# Fitting a minibinder to the loops and strands of a NUDIX protein

A surface built largely from loops and strands poses a mixed chemical problem. Its exposed backbone needs hydrogen-bond partners to replace any water a binder displaces, while its nonpolar side chains offer patches to cover. Here that surface belongs to a NUDIX domain-containing protein from Sphingomonadales, and the binder is a helical protein of 64 residues.

Target sequence: MASFRDRWTVLGERVLLARPPYVTVTQQQVRTSAGATIDDFYRVDLASFAVCVPQLADGGIMTLWQYKHGPQAYGLSFPAGYLEPGEEPLAACQRELLEETGLAGGDWSHLGSFVDNGNQRGSLGHFYLATGCHFAGEPDHGDLEEMELRVMRPNEIDAALAAGQIQILHHAAAWSLARGALLG

Starting binder: MRRRYSLSPSQRGAARFWLRRQAPAGLREEDIERLDDDELIEALARAFGYDDEAEIERFAENFR

The two are predicted to dock like this:
Amino acid sequence: MASFRDRWTVLGERVLLARPPYVTVTQQQVRTSAGATIDDFYRVDLASFAVCVPQLADGGIMTLWQYKHGPQAYGLSFPAGYLEPGEEPLAACQRELLEETGLAGGDWSHLGSFVDNGNQRGSLGHFYLATGCHFAGEPDHGDLEEMELRVMRPNEIDAALAAGQIQILHHAAAWSLARGALLG
Amino acid sequence: MRRRYSLSPSQRGAARFWLRRQAPAGLREEDIERLDDDELIEALARAFGYDDEAEIERFAENFR
């Protein structure tokens, strides 16, 4: 028997804050695999999201320069957004790419899906590479964020990451994952 | 010499949308609407930093 394989047990919980679909904070009583009881373990559920690294047919990468209120700063990012209720992650990613840039991708690869906070849960993020992207439709800005599109070569994005211009962890992860998969 | 491109209505809308936002201040909205498809692709390419004929030709591949 390998007790290190046992999941913790949630013995009870109460909701401290609920503002669906964006945030729910729960206080849990948990029993650890070692048998200890913790009365005040916190869980924060945030909305799931999808992120796309979109490579254009000519090899350039479409990126966004935009404000994010978490860091309260402008930074380099990739098309991304929350999943709508019942929406499959790939469909959400394709929708967000079109809405934010006007692009559709030719070939899609799932780079991975990750929980962004190991202790409190946070969000589940879904990461994609789209290659052979082409302009397909008019963008649809329902968002109050201002953004600038940039076409960047992979080495330029590498430099931006090294310079601290990608401030959001899941955008840094998206580039890092996509870099090993890109041909060129 | 003139390259001949034919954009779908949706592609033309996308190109005009981004040209309005990212073109140099001297390019007016009514001027954007008068551009034919070849002119629109070239103007958008230059707004994204494609500067010479070969680069603009590569950029046009993003509408195929």

All structures and binding effects here are computed estimates that only experiments could confirm. Every mutation is in the binder, and each design is made from and compared with the template, meaning the best design so far.

## 1. S10→P + A25→E

How does the starting binder respond to S10→P + A25→E?

The design ranks higher and becomes the template. In helix 1, P10 only grazes target A136, G137 and E138, as serine did, and loop position 25 makes no lasting contact with either side chain. Binder R58 newly rests against target D58. These contacts do not clearly explain the gain, and neither mutation can be credited alone.

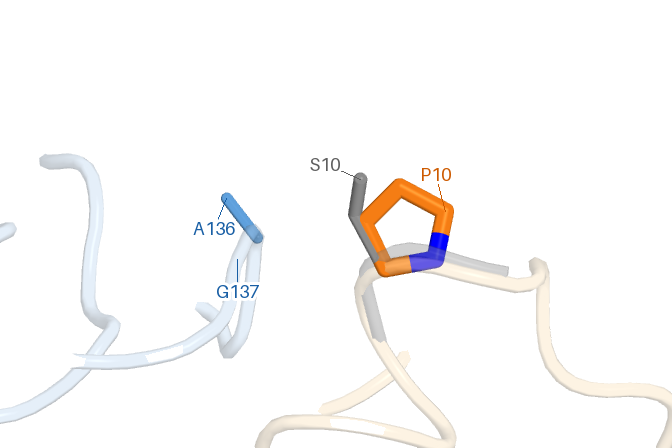
S10→P beside target A136 and G137, with the old side chain gray, the new one orange and target residues blue. Throughout, dashed lines are the polar contacts of just the one model drawn; the text goes by what most predictions agree on, which may be fewer bonds.

## 2. A14→F

What does A14→F do in helix 1?

It lowers the ranking. Alanine sits against target G137, whereas the ring reaches T101, F135, P139 and L149. Binder P10 gains a backbone hydrogen bond to target E138, but binder F17 loses target P139 and binder W18 loses target T101. The ring probably crowds out its neighbors.

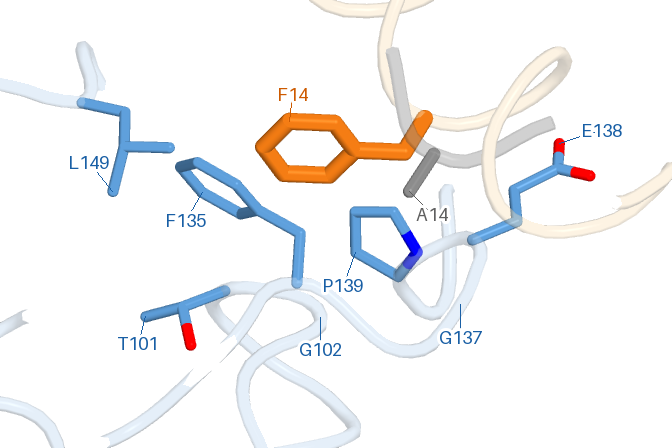
A14→F among target T101, F135, G137, P139 and L149.

## 3. F59→Y

How does F59→Y, in helix 4, compare?

This design ranks far lower, with no reliable bound structure. The original ring lies against target F135, and an added hydroxyl may be hard to accommodate in that nonpolar contact.

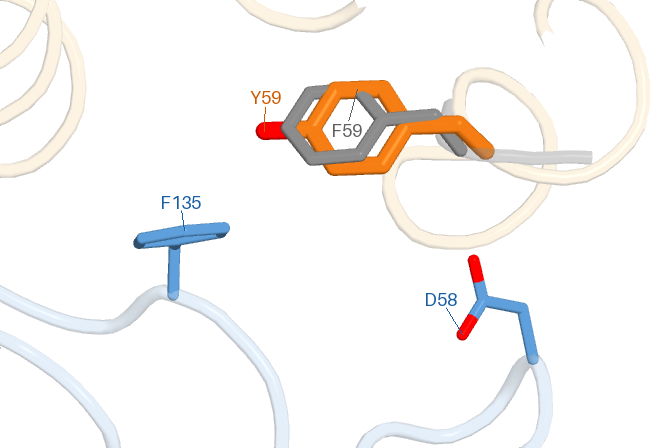
F59→Y laid onto the template's pose, near target D58 and F135.

## 4. F17→I + N62→V

Where does F17→I + N62→V rank?

Far lower, and its placement is uncertain. Binder F17 covers target E138, P139 and H141. Binder N62, in helix 4, packs against target L56, D58 and F135 and hydrogen-bonds to A57, D58 and F135. Valine lacks asparagine's bonding amide, a plausible cost, though either mutation could be responsible.

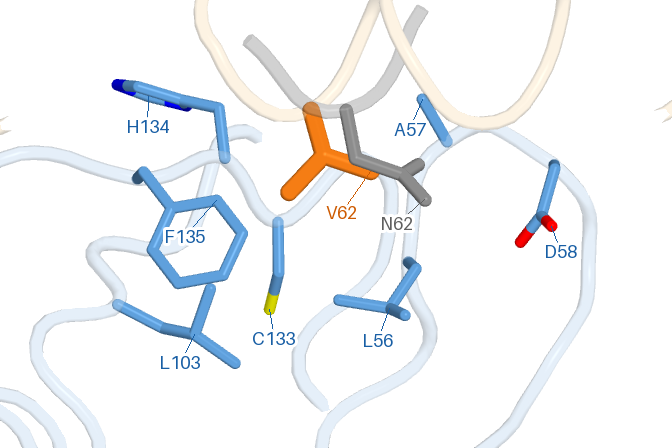
N62→V near target L56, A57, D58 and F135.

## 5. F17→Y

What follows from F17→Y in helix 1?

The design ranks higher, so Y17 enters the template. Tyrosine keeps the packing on target E138, P139 and H141 and adds a hydrogen bond to H141. Its hydroxyl appears to find a partner without disturbing the ring's fit.

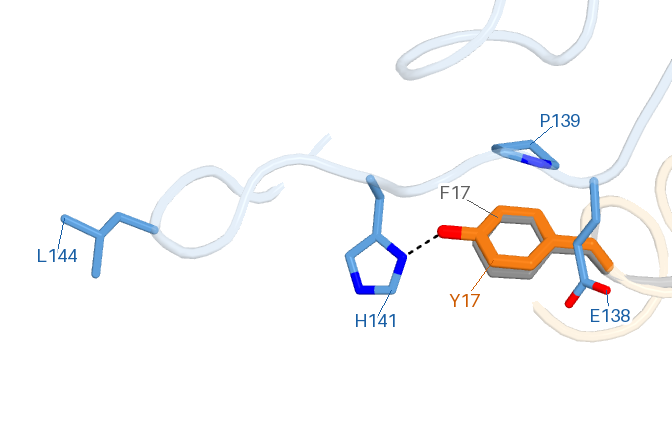
F17→Y beside target E138, P139, H141 and L144.

## 6. G13→L + A14→Y

What happens with G13→L + A14→Y?

The pair ranks far lower and yields no dependable complex. In the template, binder G13 skims target E138 and binder A14 meets target G137. Larger side chains may hold helix 1 away from this loop, but their separate effects are unknown.

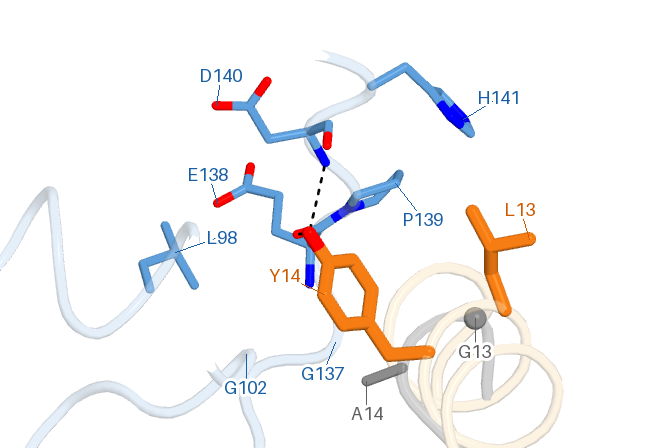
G13→L + A14→Y near target G137, E138 and P139.

## 7. A14→F

How does A14→F fare now that the template carries Y17?

It ranks far lower, and the binder cannot be placed with confidence. Alanine's close approach to target G137 seems to leave little room for a ring.

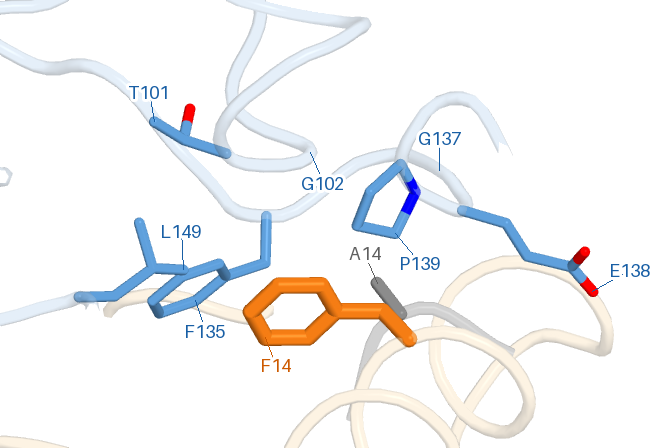
A14→F near target T101, F135, G137 and P139.

## 8. F63→L + R64→Q

What is the effect of F63→L + R64→Q at the C-terminus?

The ranking falls far lower, with no trustworthy binding arrangement. Binder F63 leans on target F135, while binder R64 merely brushes target H134. Losing the aromatic contact is the likelier cause, though the mutations are not separated.

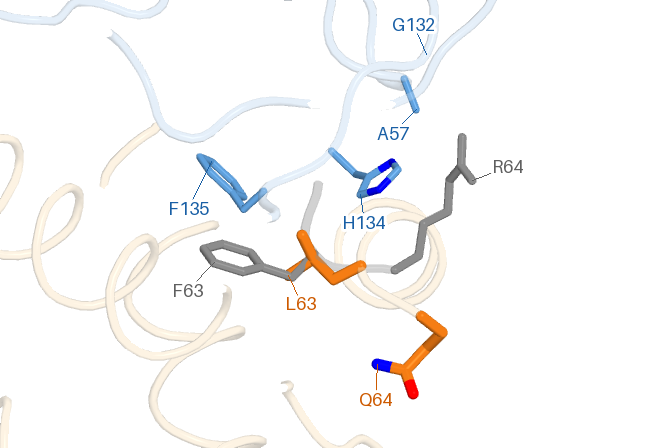
F63→L + R64→Q near target H134 and F135.

## 9. W18→Y

How does W18→Y compare in helix 1?

Tyrosine ranks lower. Like tryptophan, it hydrogen-bonds to the backbone of target T101 and packs on P139 and L149, but it trades packing on T101 for F135. Keeping the hydrogen bond is evidently not enough, and the new ring may fit less well.

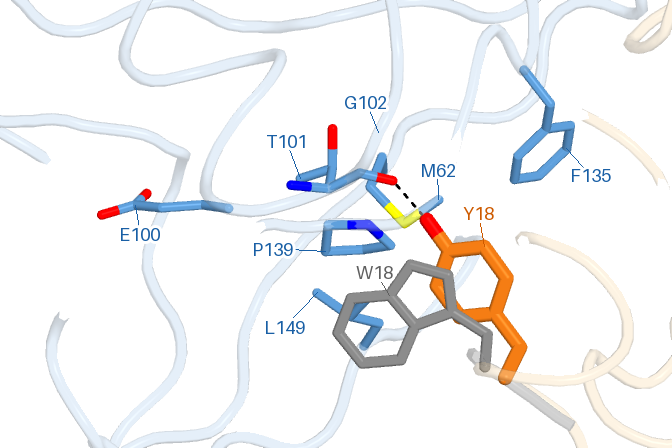
W18→Y among target T101, F135, P139 and L149.

## 10. Q11→Y

What comes of Q11→Y in helix 1?

A far lower ranking results, without a credible docked structure. Glutamine hydrogen-bonds to the backbone of target F135, and a bulky, rigid ring probably cannot reproduce that geometry.

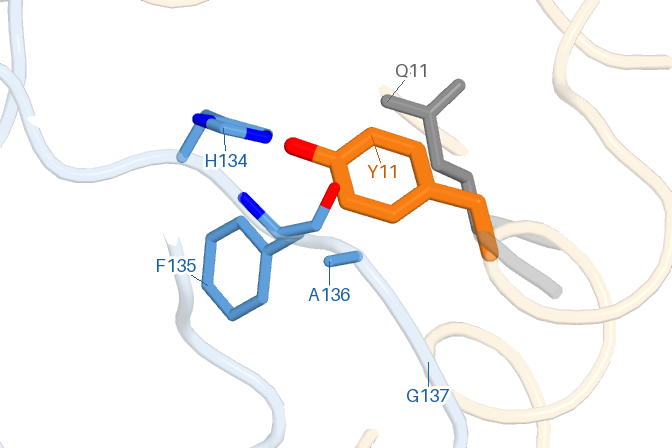
Q11→Y laid onto the template's pose, near target H134, F135, A136 and G137.

## 11. R21→K

What does R21→K do in helix 1?

It ranks lower despite keeping the charge. Arginine hydrogen-bonds to the backbone of target M147, whereas lysine bonds to that of L144. Binder Q22 also stops packing on target E148 and L149. Arginine's reach and shape may matter more than charge alone.

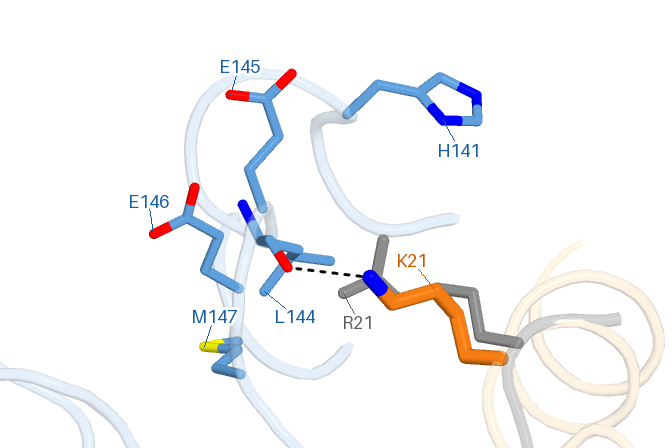
R21→K near target L144, E145 and M147.

## 12. W18→L

Where does W18→L place the design?

Higher, and L18 is carried into the template. Leucine gives up target T101 and L149, keeps P139 and gains F135. Binder Y17 now hydrogen-bonds to the backbone of target H141 and binder F48 gains target R150, while binder Q22 loses target E148. Since Y18 also reaches F135, that contact alone cannot explain the gain. A smaller, nonaromatic side chain may let its neighbors settle better.

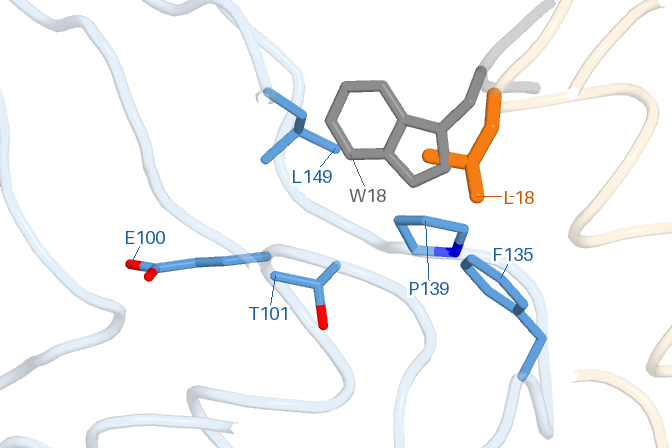
W18→L among target T101, F135, P139 and L149.

## 13. G13→Y + N62→Y

How does G13→Y + N62→Y perform?

The design ranks far lower, and its binding mode is unresolved. One ring replaces the glycine skimming target E138, and the other replaces the asparagine bonded to target A57, D58 and F135. Crowding or lost hydrogen bonds could be responsible, at one position or both.

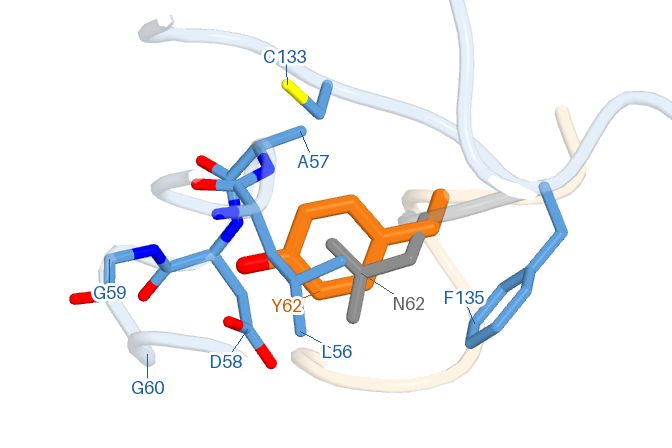
N62→Y laid onto the template's pose, near target L56, A57, D58 and F135.

## 14. A14→F + E57→D

What happens when A14→F + E57→D is applied to the L18 template?

It ranks far lower. The binder shifts, with F14 against target T101, G102, F135 and G137. Binder Y17 loses its packing on target E138 and P139 and its backbone bond to H141. Binder position 57, in helix 4, makes no persistent contact before or after, so suspicion falls on the ring.

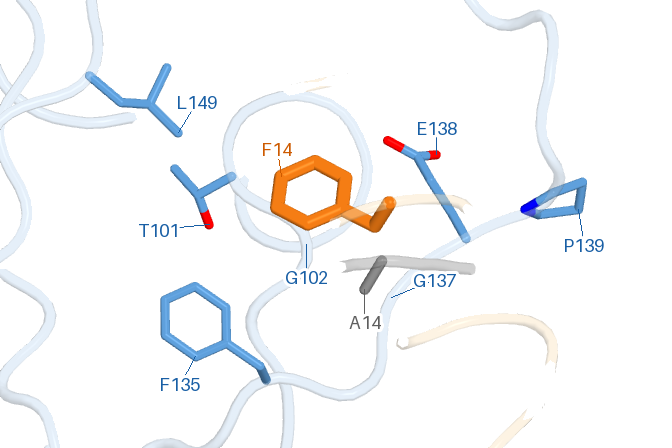
A14→F near target T101, G102, F135 and G137.

## 15. A14→F

And what does A14→F do alone in this template?

This too ranks far lower, so E57→D is not needed for the drop. The ring meets target T101, G102, F135 and P139. Binder P10, R21 and Q22 gain target G137, E145 and E148 respectively, but binder Y17 loses target E138 and P139, and binder L18 loses target F135. The new contacts apparently cannot repay the displaced ones.

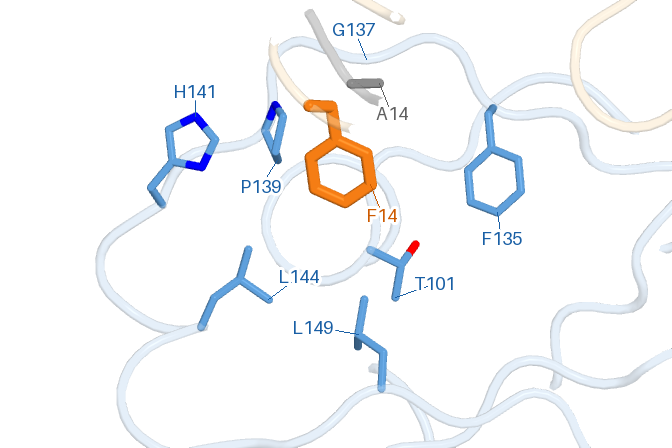
A14→F among target T101, F135, G137, P139 and L149.

## 16. R21→Y

How does R21→Y rank?

Lower than the template. Tyrosine packs on target L144 and E145, and binder Y17 also gains L144, but the hydrogen bond to the backbone of target M147 disappears. Lysine loses it too, which suggests that this bond matters.

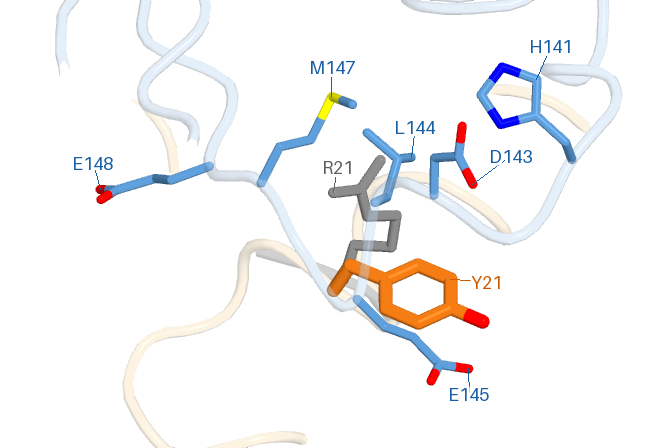
R21→Y near target L144, E145 and M147.

## 17. F59→M

What is the result of F59→M?

Methionine ranks far lower and leaves the complex poorly defined. Although nonpolar, it lacks a flat face to set against target F135. Together with the tyrosine result, this suggests a preference for an unsubstituted aromatic ring.

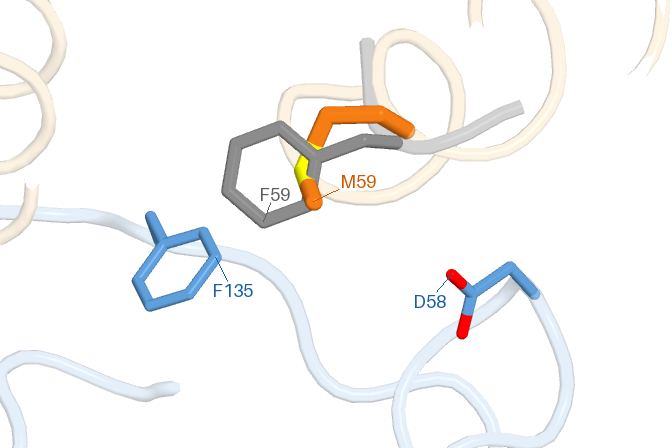
F59→M near target D58 and F135.

## 18. F48→Y

What does F48→Y do in helix 3?

The design ranks far lower. Tyrosine hydrogen-bonds to the backbone of target L149 and keeps R150 and V151, but no longer packs on M62 or L149. Binder L18 trades target P139 for L149, binder Q22 stops packing on target L149, and binder Y17 loses its backbone bond to target H141. Satisfying the hydroxyl seems to disturb the surrounding fit.

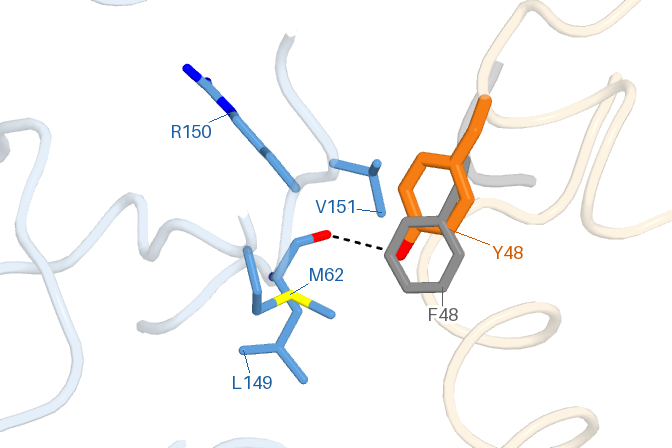
F48→Y beside target M62, L149, R150 and V151.

## What this target wants from a binder

The best design is number 12, which carries S10→P + F17→Y + W18→L + A25→E. It ranks far higher than the starting binder, and its interface is predicted with confidence.

Final binder: MRRRYSLSPPQRGAARYLLRRQAPEGLREEDIERLDDDELIEALARAFGYDDEAEIERFAENFR

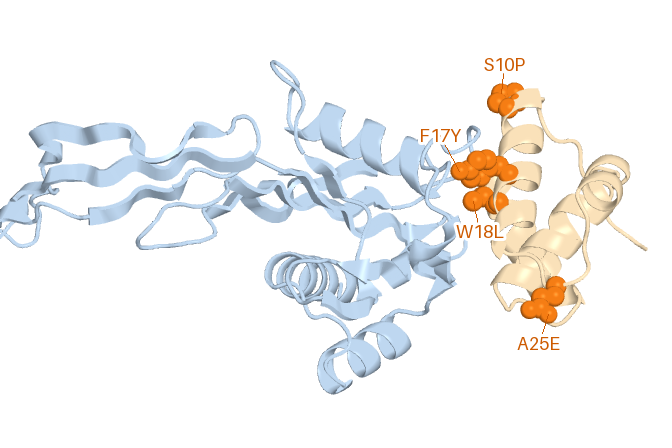
The final complex, with the target pale blue, the binder pale orange and side chains that differ from the start as orange spheres.

Along helix 1, the predictions favor small A14 against target G137, Y17 packing on target E138 and P139 while bonding to the H141 backbone, and compact, nonpolar L18 against target F135 and P139. They also favor Q11 and R21, whose long polar side chains bond to the backbone of target F135 and M147 respectively.

Elsewhere they favor phenylalanine, with binder F48 over target M62, L149, R150 and V151, and binder F59 against target F135. Binder F63 also covers F135, and binder N62 bonds around target A57, D58 and F135, though both are changed only in paired mutations. Binder Q22 and Y50 hydrogen-bond to target L149 and D58 respectively, but are never varied.

The predictions disfavor a ring at binder position 11, 14 or 21, lysine at 21, tyrosine at 18, 48 or 59, and methionine at 59. Added bulk at 13 is suspect but never tested alone. Overall, they favor a new contact when the neighboring side chains can keep their own fit.